Client: My target is an archaeal PRC-barrel domain-containing protein: MAVFANEVMGRDVVDSHNEKLGEITDLIIDKLSGSVTQIVVVLEGNLDPTLLPWDYRDGRMMIPIDDVARISNRIHLRK
My starting antibody Fv is: VH: QVQLKESGPGLVAPSQSLSITCTVSGFFSTFSADSWIRQPPGKGLEWLGVIWSNGNIAYNSAFLSRLSISKDNSKSQVFLKMNSLQTDDTAIYYCVRRGLYGKQVWGAGTTVTVSS VL: DVLMTQTPLSLPVSLGDQASISCRSSQSIDLSSDRTGFEWYLQKPGQSPQLLIYKISNRASGVPDRFSGSGSGTDFTLKINRVEAEDLGLYYCFQINETTYTFGGGTKLEIK

Modelled complex:
């Protein structure tokens, strides 16, 4: 049902066709609500970040939590 | 195997509009971006614009006033429309799909000649 | 807008030579910030362009290891260690930033 944040860190982030994008390294939390709003993903080194629609800074992509479909041993994106 | 094919009018009169369709067959990538690029005879490559898989679009500023890019995901098609054509718009027009991990597929191009 | 200046415009070589093509951008390109990219393309006679290098130094699939890309800031280089006949054609550098994509003017690699 719930997982600890540190258990999720380092898991693969995959698209809906199981293509690996990178690994989760952090969560972004809204200070007013306490809600997780984004995951922070370190992208695969040979992946071209210009194709992804999300905010990108210093090798990290910020993916909205609404784009996460489920969390297993991997983090599955909706699309 | 993924293929892109441009389909355009061939010959267009000056001041008229150009419409080109890029038809994509086969699966390429969940996340992708499609660009339109042209090459006038004997000249270099010129990027016209891009549409991402999420629908966002960016245009070359030199064409912003007369260019539109759109897509129809149900038909796997990407569209280029350019208004107010002049003779220097004569070129080969390419569509290009870019995927993750440096994967790209180019169409063979379609020649558009702007002439009276 | 970002301007991309390639030198030389024409590069005559003998087969087996090392070739070096330079590209200078009018703005700094830093892959660690914002959605930026830098690529090299080859267009062989009568063909559509093909991607050689992306992210400054990553070879695209199927590209021989005699091709290498390097650079930082505003200065970028494509090297071909031992030119083969199939390497002849037009070379373009290409930059990507959040709002615009720009090709360089091209370099023709040709036999002396």
């Amino acid at each position: 049902m719930a997982v600890f944040a540190n258990e999720v860190m380092g898991r693969d982030v995959v698209d809906s066709h199981n293509e690996k994008l990178g690994e989760i390294t952090d969560l972004i939390i809204d200070k007013l609500s306490g809600s997780v709003t984004q995951i922070v993903v370190v992208l695969e080194g040979n992946l071209d970040p210009t194709l992804l629609p999300w905010d990108y800074r210093d090798g990290r992509m910020m993916i909205p939590i609404d784009d996460v479909a489920r969390i297993s041993n991997r983090i599955h994106l909706r699309k | 195997q993924v293929q892109l094919k441009e389909s355009g009018p061939g010959l267009v009169a000056p001041s008229q509009s150009l419409s080109i369709t890029c038809t994509v067959s086969g699966f390429f990538s969940t996340f992708s971006a499609d660009s339109w690029i042209r090459q006038p005879p004997g000249k270099g490559l010129e990027w016209l614009g891009v549409i991402w898989s999420n629908g966002n679009i960016a245009y070359n500023s030199a064409f912003l006033s007369r260019l539109s890019i759109s897509k129809d995901n149900s038909k796997s098609q990407v569209f280029l429309k350019m208004n107010s054509l002049q003779t220097d718009d004569t070129a080969i027009y390419y569509c290009v799909r870019r995927g993750l991990y440096g994967k790209q597929v180019w169409g063979a191009g379609t020649t558009v000649t702007v002439s009276s | 807008d970002v301007l991309m200046t390639q030198t030389p415009l024409s590069l005559p070589v003998s087969l087996g030579d090392q070739a070096s093509i330079s590209c200078r951008s009018s703005q700094s390109i830093d892959l660690s910030s914002d959605r930026t990219g830098f690529e090299w393309y080859l267009q062989k006679p009568g063909q559509s362009p093909q991607l050689l290098i992306y992210k400054i130094s990553n070879r695209a699939s199927g590209v021989p290891d005699r091709f290498s890309g390097s650079g930082s800031g505003t200065d970028f280089t494509l090297k071909i260690n031992r030119v083969e006949a199939e390497d002849l054609g037009l070379y373009y550098c290409f930059q990507i930033n959040e709002t615009t994509y720009t090709f360089g003017g091209g370099t023709k690699l040709e036999i002396k």
How does it sit?

Consultant: The structures and binding effects here all come from computation, not experiment. Numbering is sequential along each chain; residues not marked heavy or light are the target's.

Heavy F31 rests against L52, P53, W54 and K79, and heavy L100 against L47, L51 and L52. Heavy T30 hydrogen-bonds to D15 and H17, and heavy R98 pairs with D48. Heavy W52 and Y101 and light S32, R35, Y54 and K55 hydrogen-bond to the target's backbone.

Client: Do heavy F31M, heavy Y101L and light D34F favour binding?

Consultant: They are predicted to disfavour it strongly. No reliable placement emerges. Losing two aromatic contact residues may be responsible, but their effects can't be separated.

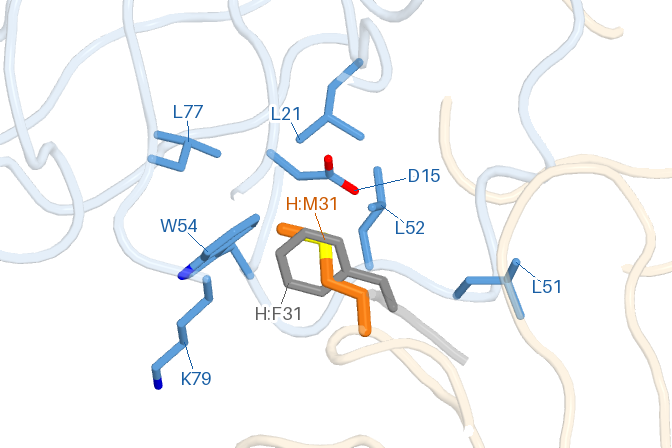
Heavy F31M near L52, W54 and K79, with the old side chain gray, the new orange and target residues blue. Here and below, any dashes link polar atoms that lie close in one sampled model; the discussion ignores those that don't recur across predictions.

Client: Are heavy R98L and Y101R an improvement?

Consultant: Yes, a predicted improvement, and this becomes the parent sequence. Heavy L98 trades the D48 salt bridge for nonpolar contact with L51. Heavy R101 keeps the K20 backbone bond and adds one to N46, while heavy L100 gains a backbone bond with D48. Either mutation could be responsible.

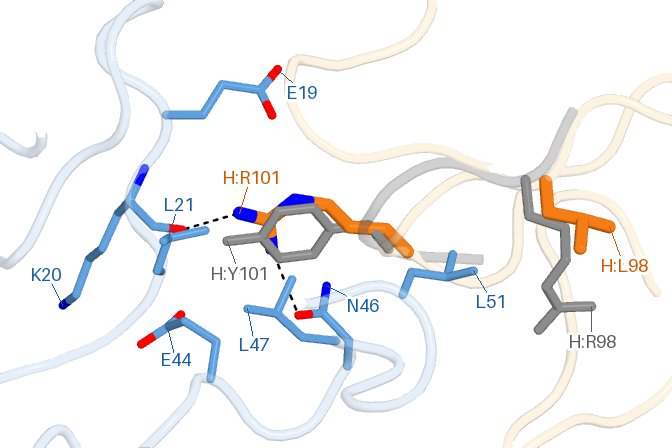
Heavy Y101R and R98L with K20, N46, L47 and L51.

Client: Are heavy S32Y and light R35K bad news?

Consultant: No, good news: predicted binding rises, and both join the parent sequence. Light R35 bonds to the L52 backbone; lysine also bonds to that of W54 and lies against P49, T50 and Y56. The slimmer lysine may fit better, though heavy Y32, without lasting contact, could help indirectly.

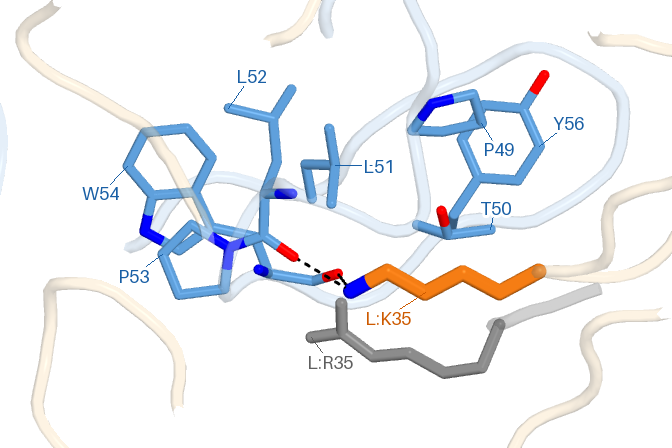
Light R35K with P49, T50, L52, W54 and Y56.

Client: Are heavy W52N and G99F likely to make it stickier?

Consultant: No, predicted binding is about unchanged, so neither is kept. Heavy N52 gives up tryptophan's T50 backbone bond and L51 contact, and heavy 99 still only grazes L51. The contacts don't explain why this costs so little.

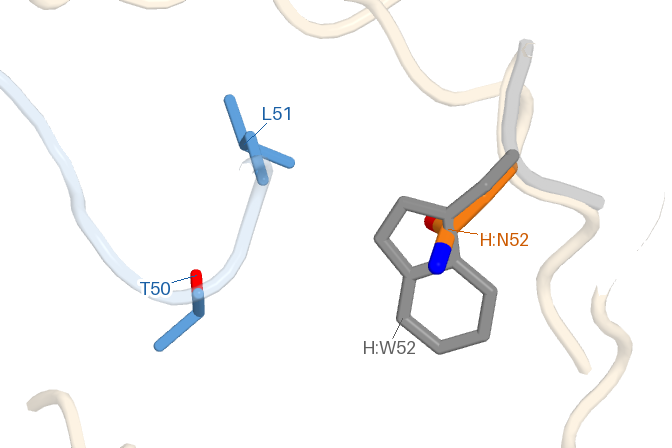
Heavy W52N with T50 and L51.

Client: If I introduce heavy G99L with light G37L and I96V, does binding go down?

Consultant: Yes, predicted binding drops sharply. Light 37 and 96 lose touch with T50, the antibody shifts, and heavy T30 loses its D15 and H17 bonds. Crowding is possible, although the previous design tolerates phenylalanine at heavy 99.

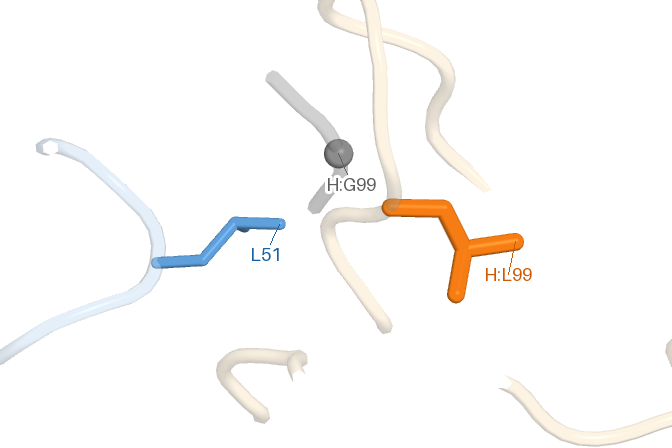
Heavy G99L near L51, with the old binder overlaid on the new pose.

Client: Do light S32T and I96R favour or disfavour binding?

Consultant: Neither, by prediction, so the parent sequence stays. Light T32 keeps the D58 bond, which uses only backbone atoms. Light R96 replaces packing against T50 with a hydrogen bond and adds a D48 salt bridge, for no net gain.

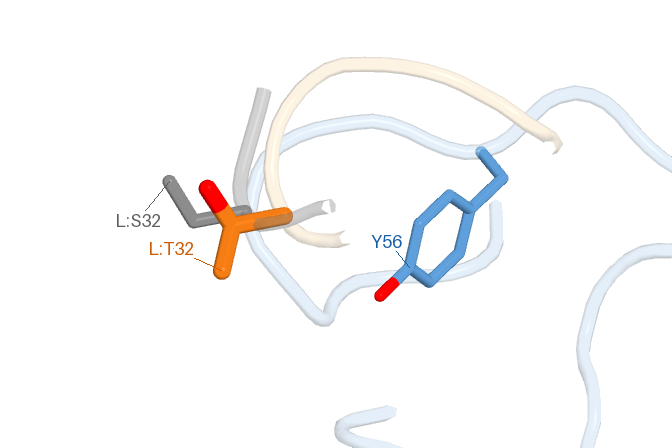
Light S32T beside Y56.

Client: Do heavy F27G and F31G with light N58I improve things?

Consultant: No, they give a predicted regression. The glycines surrender contact with H17 and with L52, P53, W54 and K79. Light I58 sits more closely against N46, apparently too little to replace two aromatic rings.

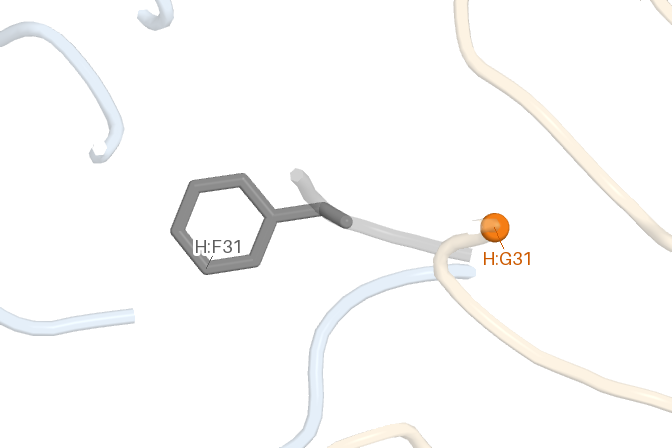
Heavy F31G, with the old binder overlaid on the new pose and no target residue close enough to draw.

Client: Are heavy T30V and A33M with light K35L bad news?

Consultant: Yes, modelled binding suffers badly. Heavy V30 still touches D15 and H17 but has no hydroxyl to bond with them, and light L35 loses the L52 and W54 backbone bonds. These losses probably outweigh heavy M33's firmer contact with L51.

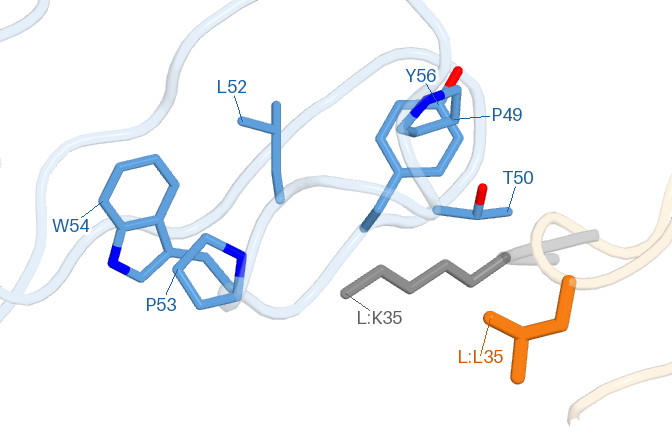
Light K35L with T50, L52, W54 and Y56.

Client: Would light T36H and E98D make it stickier?

Consultant: No, it is predicted to be far less sticky. Light T36 only brushes T50 before mutation, and neither replacement holds a contact. Yet heavy W52 and light Y54 lose their bonds to the target's backbone, suggesting an indirect effect on loop shape.

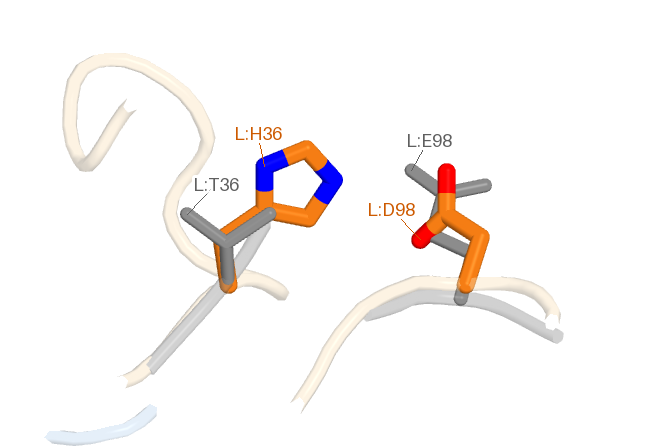
Light T36H and E98D, with the old binder overlaid on the new pose and no target residue close enough to draw.

Client: With heavy A33G, heavy I57L and light S32K, does binding go down?

Consultant: Yes, computed binding falls steeply, with no dependable placement. In the parent sequence, light S32 bonds to the D58 backbone and the other two hardly engage, so the cause is unclear.

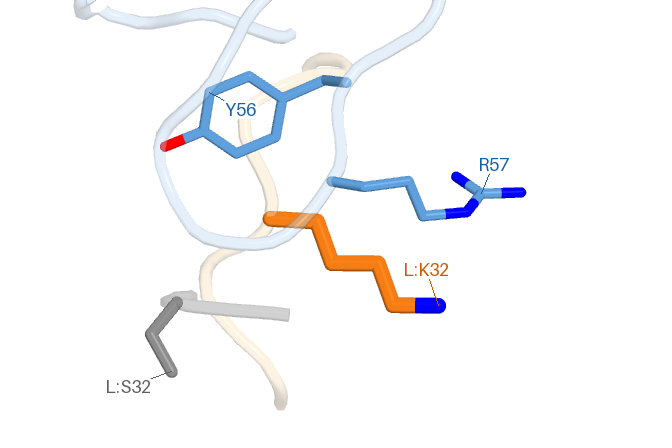
Light S32K near Y56 and R57, overlaid on the earlier design's pose.

Client: Do heavy N54D, light S33E and light D34G favour binding?

Consultant: They are predicted to leave it about level, and aren't kept. All three original residues only skim the target. Light G34 gains a backbone bond with Y56, and light E33 bonds to the D58 backbone but brings like charges together, possibly offsetting the gains.

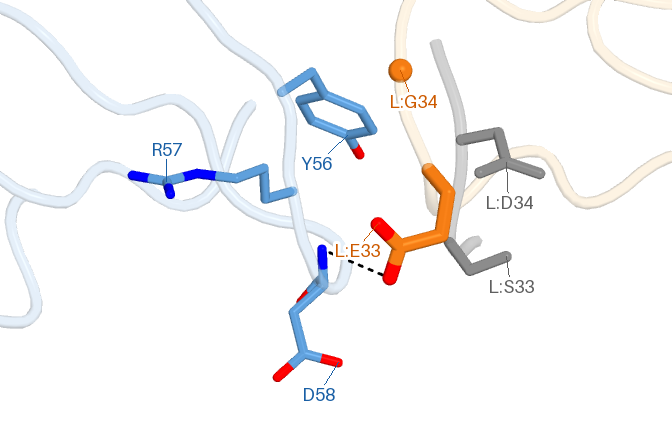
Light S33E and D34G with Y56, R57 and D58.

Client: Is the design with heavy N54D, heavy R101Y and light K35I an improvement?

Consultant: No, a large predicted regression, without a trustworthy pose. Both heavy-chain residues appear in earlier designs that dock, so suspicion falls on light I35, which lacks lysine's amine for bonding to L52 and W54.

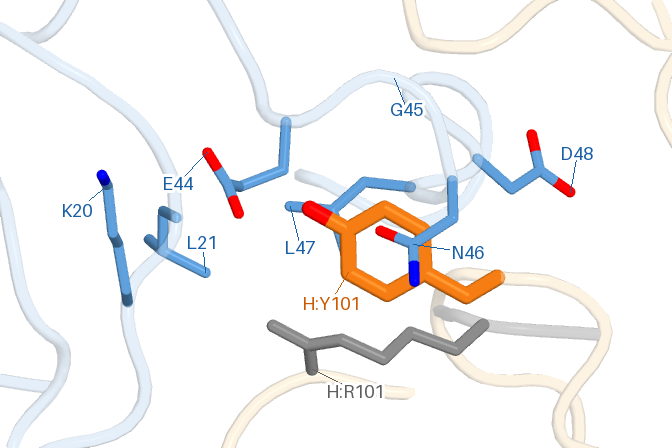
Heavy R101Y near K20, N46 and L47, overlaid on the earlier design's pose.

Client: Are heavy F31I, heavy R101M and light K55W bad news?

Consultant: Yes, predicted binding suffers greatly. Heavy I31 leaves phenylalanine's patch for L47 and L51. Heavy M101 loses the K20 backbone bond, and light W55 those to G45 and L47. Greasy contacts seem poor substitutes for those bonds.

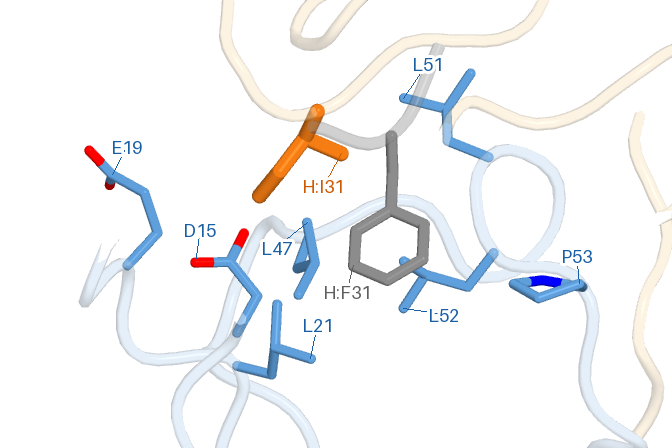
Heavy F31I with L47, L51, L52 and P53.

Client: Might heavy L100K with light D34Y and Y54F be stickier?

Consultant: No, it is expected to be much less sticky. Heavy K100 keeps only L47 of the three leucines, plausibly because charge suits that patch poorly. Light F54, lacking the hydroxyl, lets go of N46, while light Y34 picks up R57.

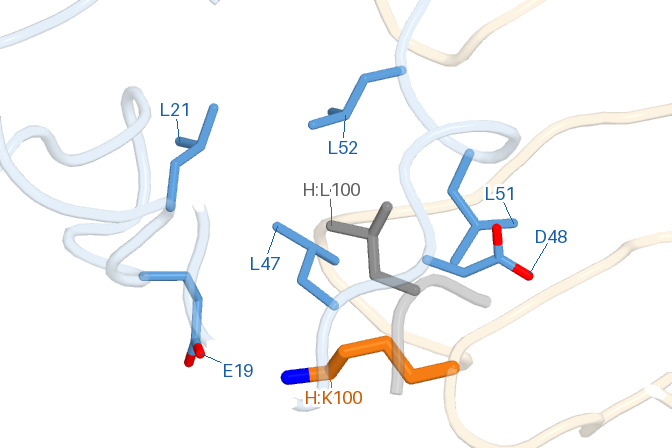
Heavy L100K with L47, D48, L51 and L52.

Client: If I introduce heavy L100V, heavy R101S and light S33Y, does binding go down?

Consultant: Yes, it is predicted to drop. Heavy V100 merely grazes L51, heavy S101 and light Y33 hold no contact, and the antibody shifts. The shorter heavy-chain residues probably can't reach their former partners.

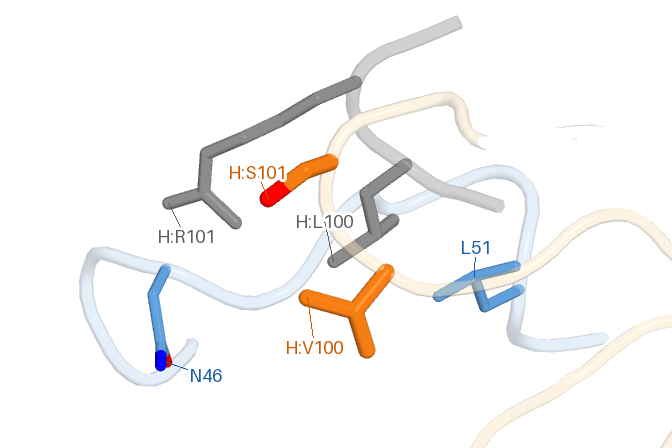
Heavy L100V and R101S near N46 and L51, with the old binder overlaid on the new pose.

Client: Do heavy F31I and light T36R favour or disfavour binding?

Consultant: They strongly disfavour it in the prediction. Heavy I31 touches L21 instead of L52, P53, W54 and K79, and light R36 finds no partner. Isoleucine may be unable to mimic the flat ring, though light 36 also changes in another poor design.

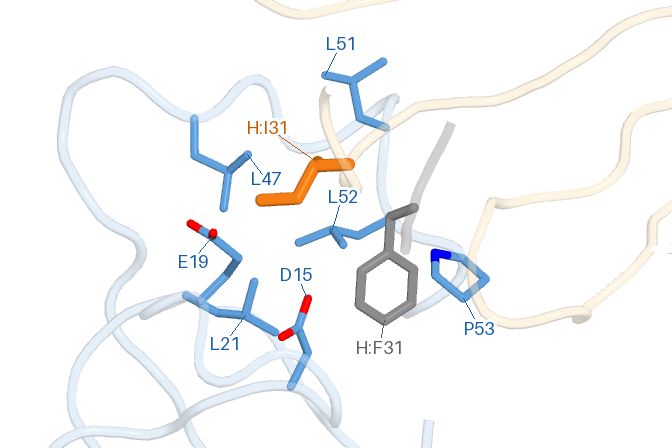
Heavy F31I with L21, L52 and P53.

Client: Are heavy N54D, light D34G and light Y101H an improvement?

Consultant: Yes, a predicted improvement, and all three enter the parent sequence. Light G34 swaps a faint Y56 contact for a backbone bond with T50, perhaps through glycine's flexibility. Heavy D54 still skims P53, and light 101 stays out of contact. The first two mutations give no gain alongside light S33E, so credit is uncertain.

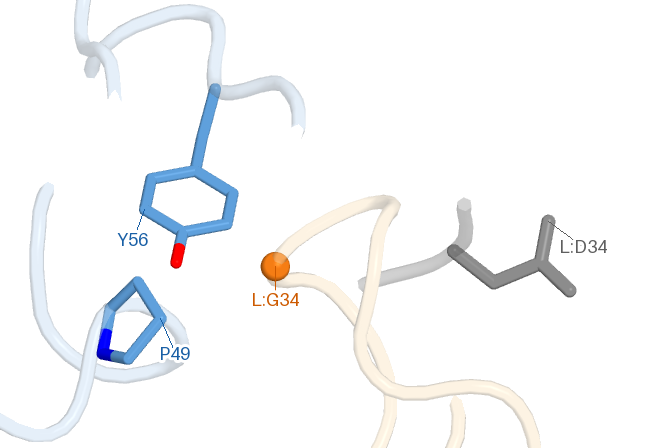
Light D34G near P49 and Y56, with the old binder overlaid on the new pose.

Client: Are heavy L100D and light I96Q bad news?

Consultant: Yes, modelled binding suffers severely. Heavy D100 loses L51, L52 and the D48 backbone bond, and puts negative charge near D15. That likely outweighs light Q96's closer contact with T50.

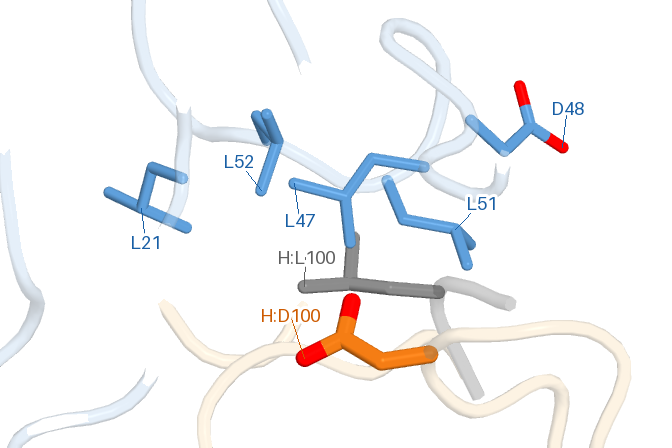
Heavy L100D with L47, D48, L51 and L52.

Client: Which design comes out best?

Consultant: The one carrying heavy S32Y, N54D, R98L and Y101R with light D34G, R35K and Y101H. It is predicted to bind far better than the start, with a confidently modelled interface.
Its sequence is: VH: QVQLKESGPGLVAPSQSLSITCTVSGFFSTFYADSWIRQPPGKGLEWLGVIWSDGNIAYNSAFLSRLSISKDNSKSQVFLKMNSLQTDDTAIYYCVRLGLRGKQVWGAGTTVTVSS VL: DVLMTQTPLSLPVSLGDQASISCRSSQSIDLSSGKTGFEWYLQKPGQSPQLLIYKISNRASGVPDRFSGSGSGTDFTLKINRVEAEDLGLYYCFQINETTHTFGGGTKLEIK

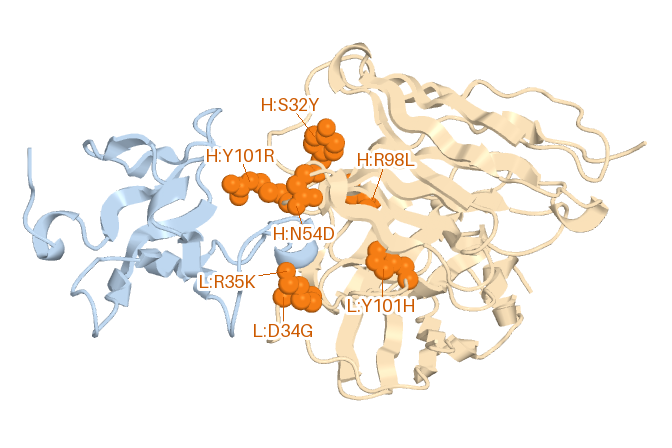
The final complex, with the target pale blue, the binder pale orange and side chains that differ from the start as orange spheres.

Client: What does this target want from a binder?

Consultant: The predictions favour a nonpolar core ringed by hydrogen bonds, though combined mutations make each position's role an inference. The core wants an aromatic ring at heavy 31 against L52, P53 and W54, and leucine at heavy 100 against L47, L51 and L52. Leucine at heavy 98 does well together with arginine at heavy 101, which in the final design reaches K20, E44 and N46.

Around that core, they favour hydroxyls at heavy 30 and light 54, lysines at light 35 and 55 for the target's exposed backbone, and possibly glycine at light 34. Light K35's bonds, however, aren't among the final design's steady contacts.

They disfavour designs that remove the heavy 31 ring, shorten or charge heavy 100, or make those hydrogen-bond donors greasy. Even positions with little contact, such as light 36, may not be free to change.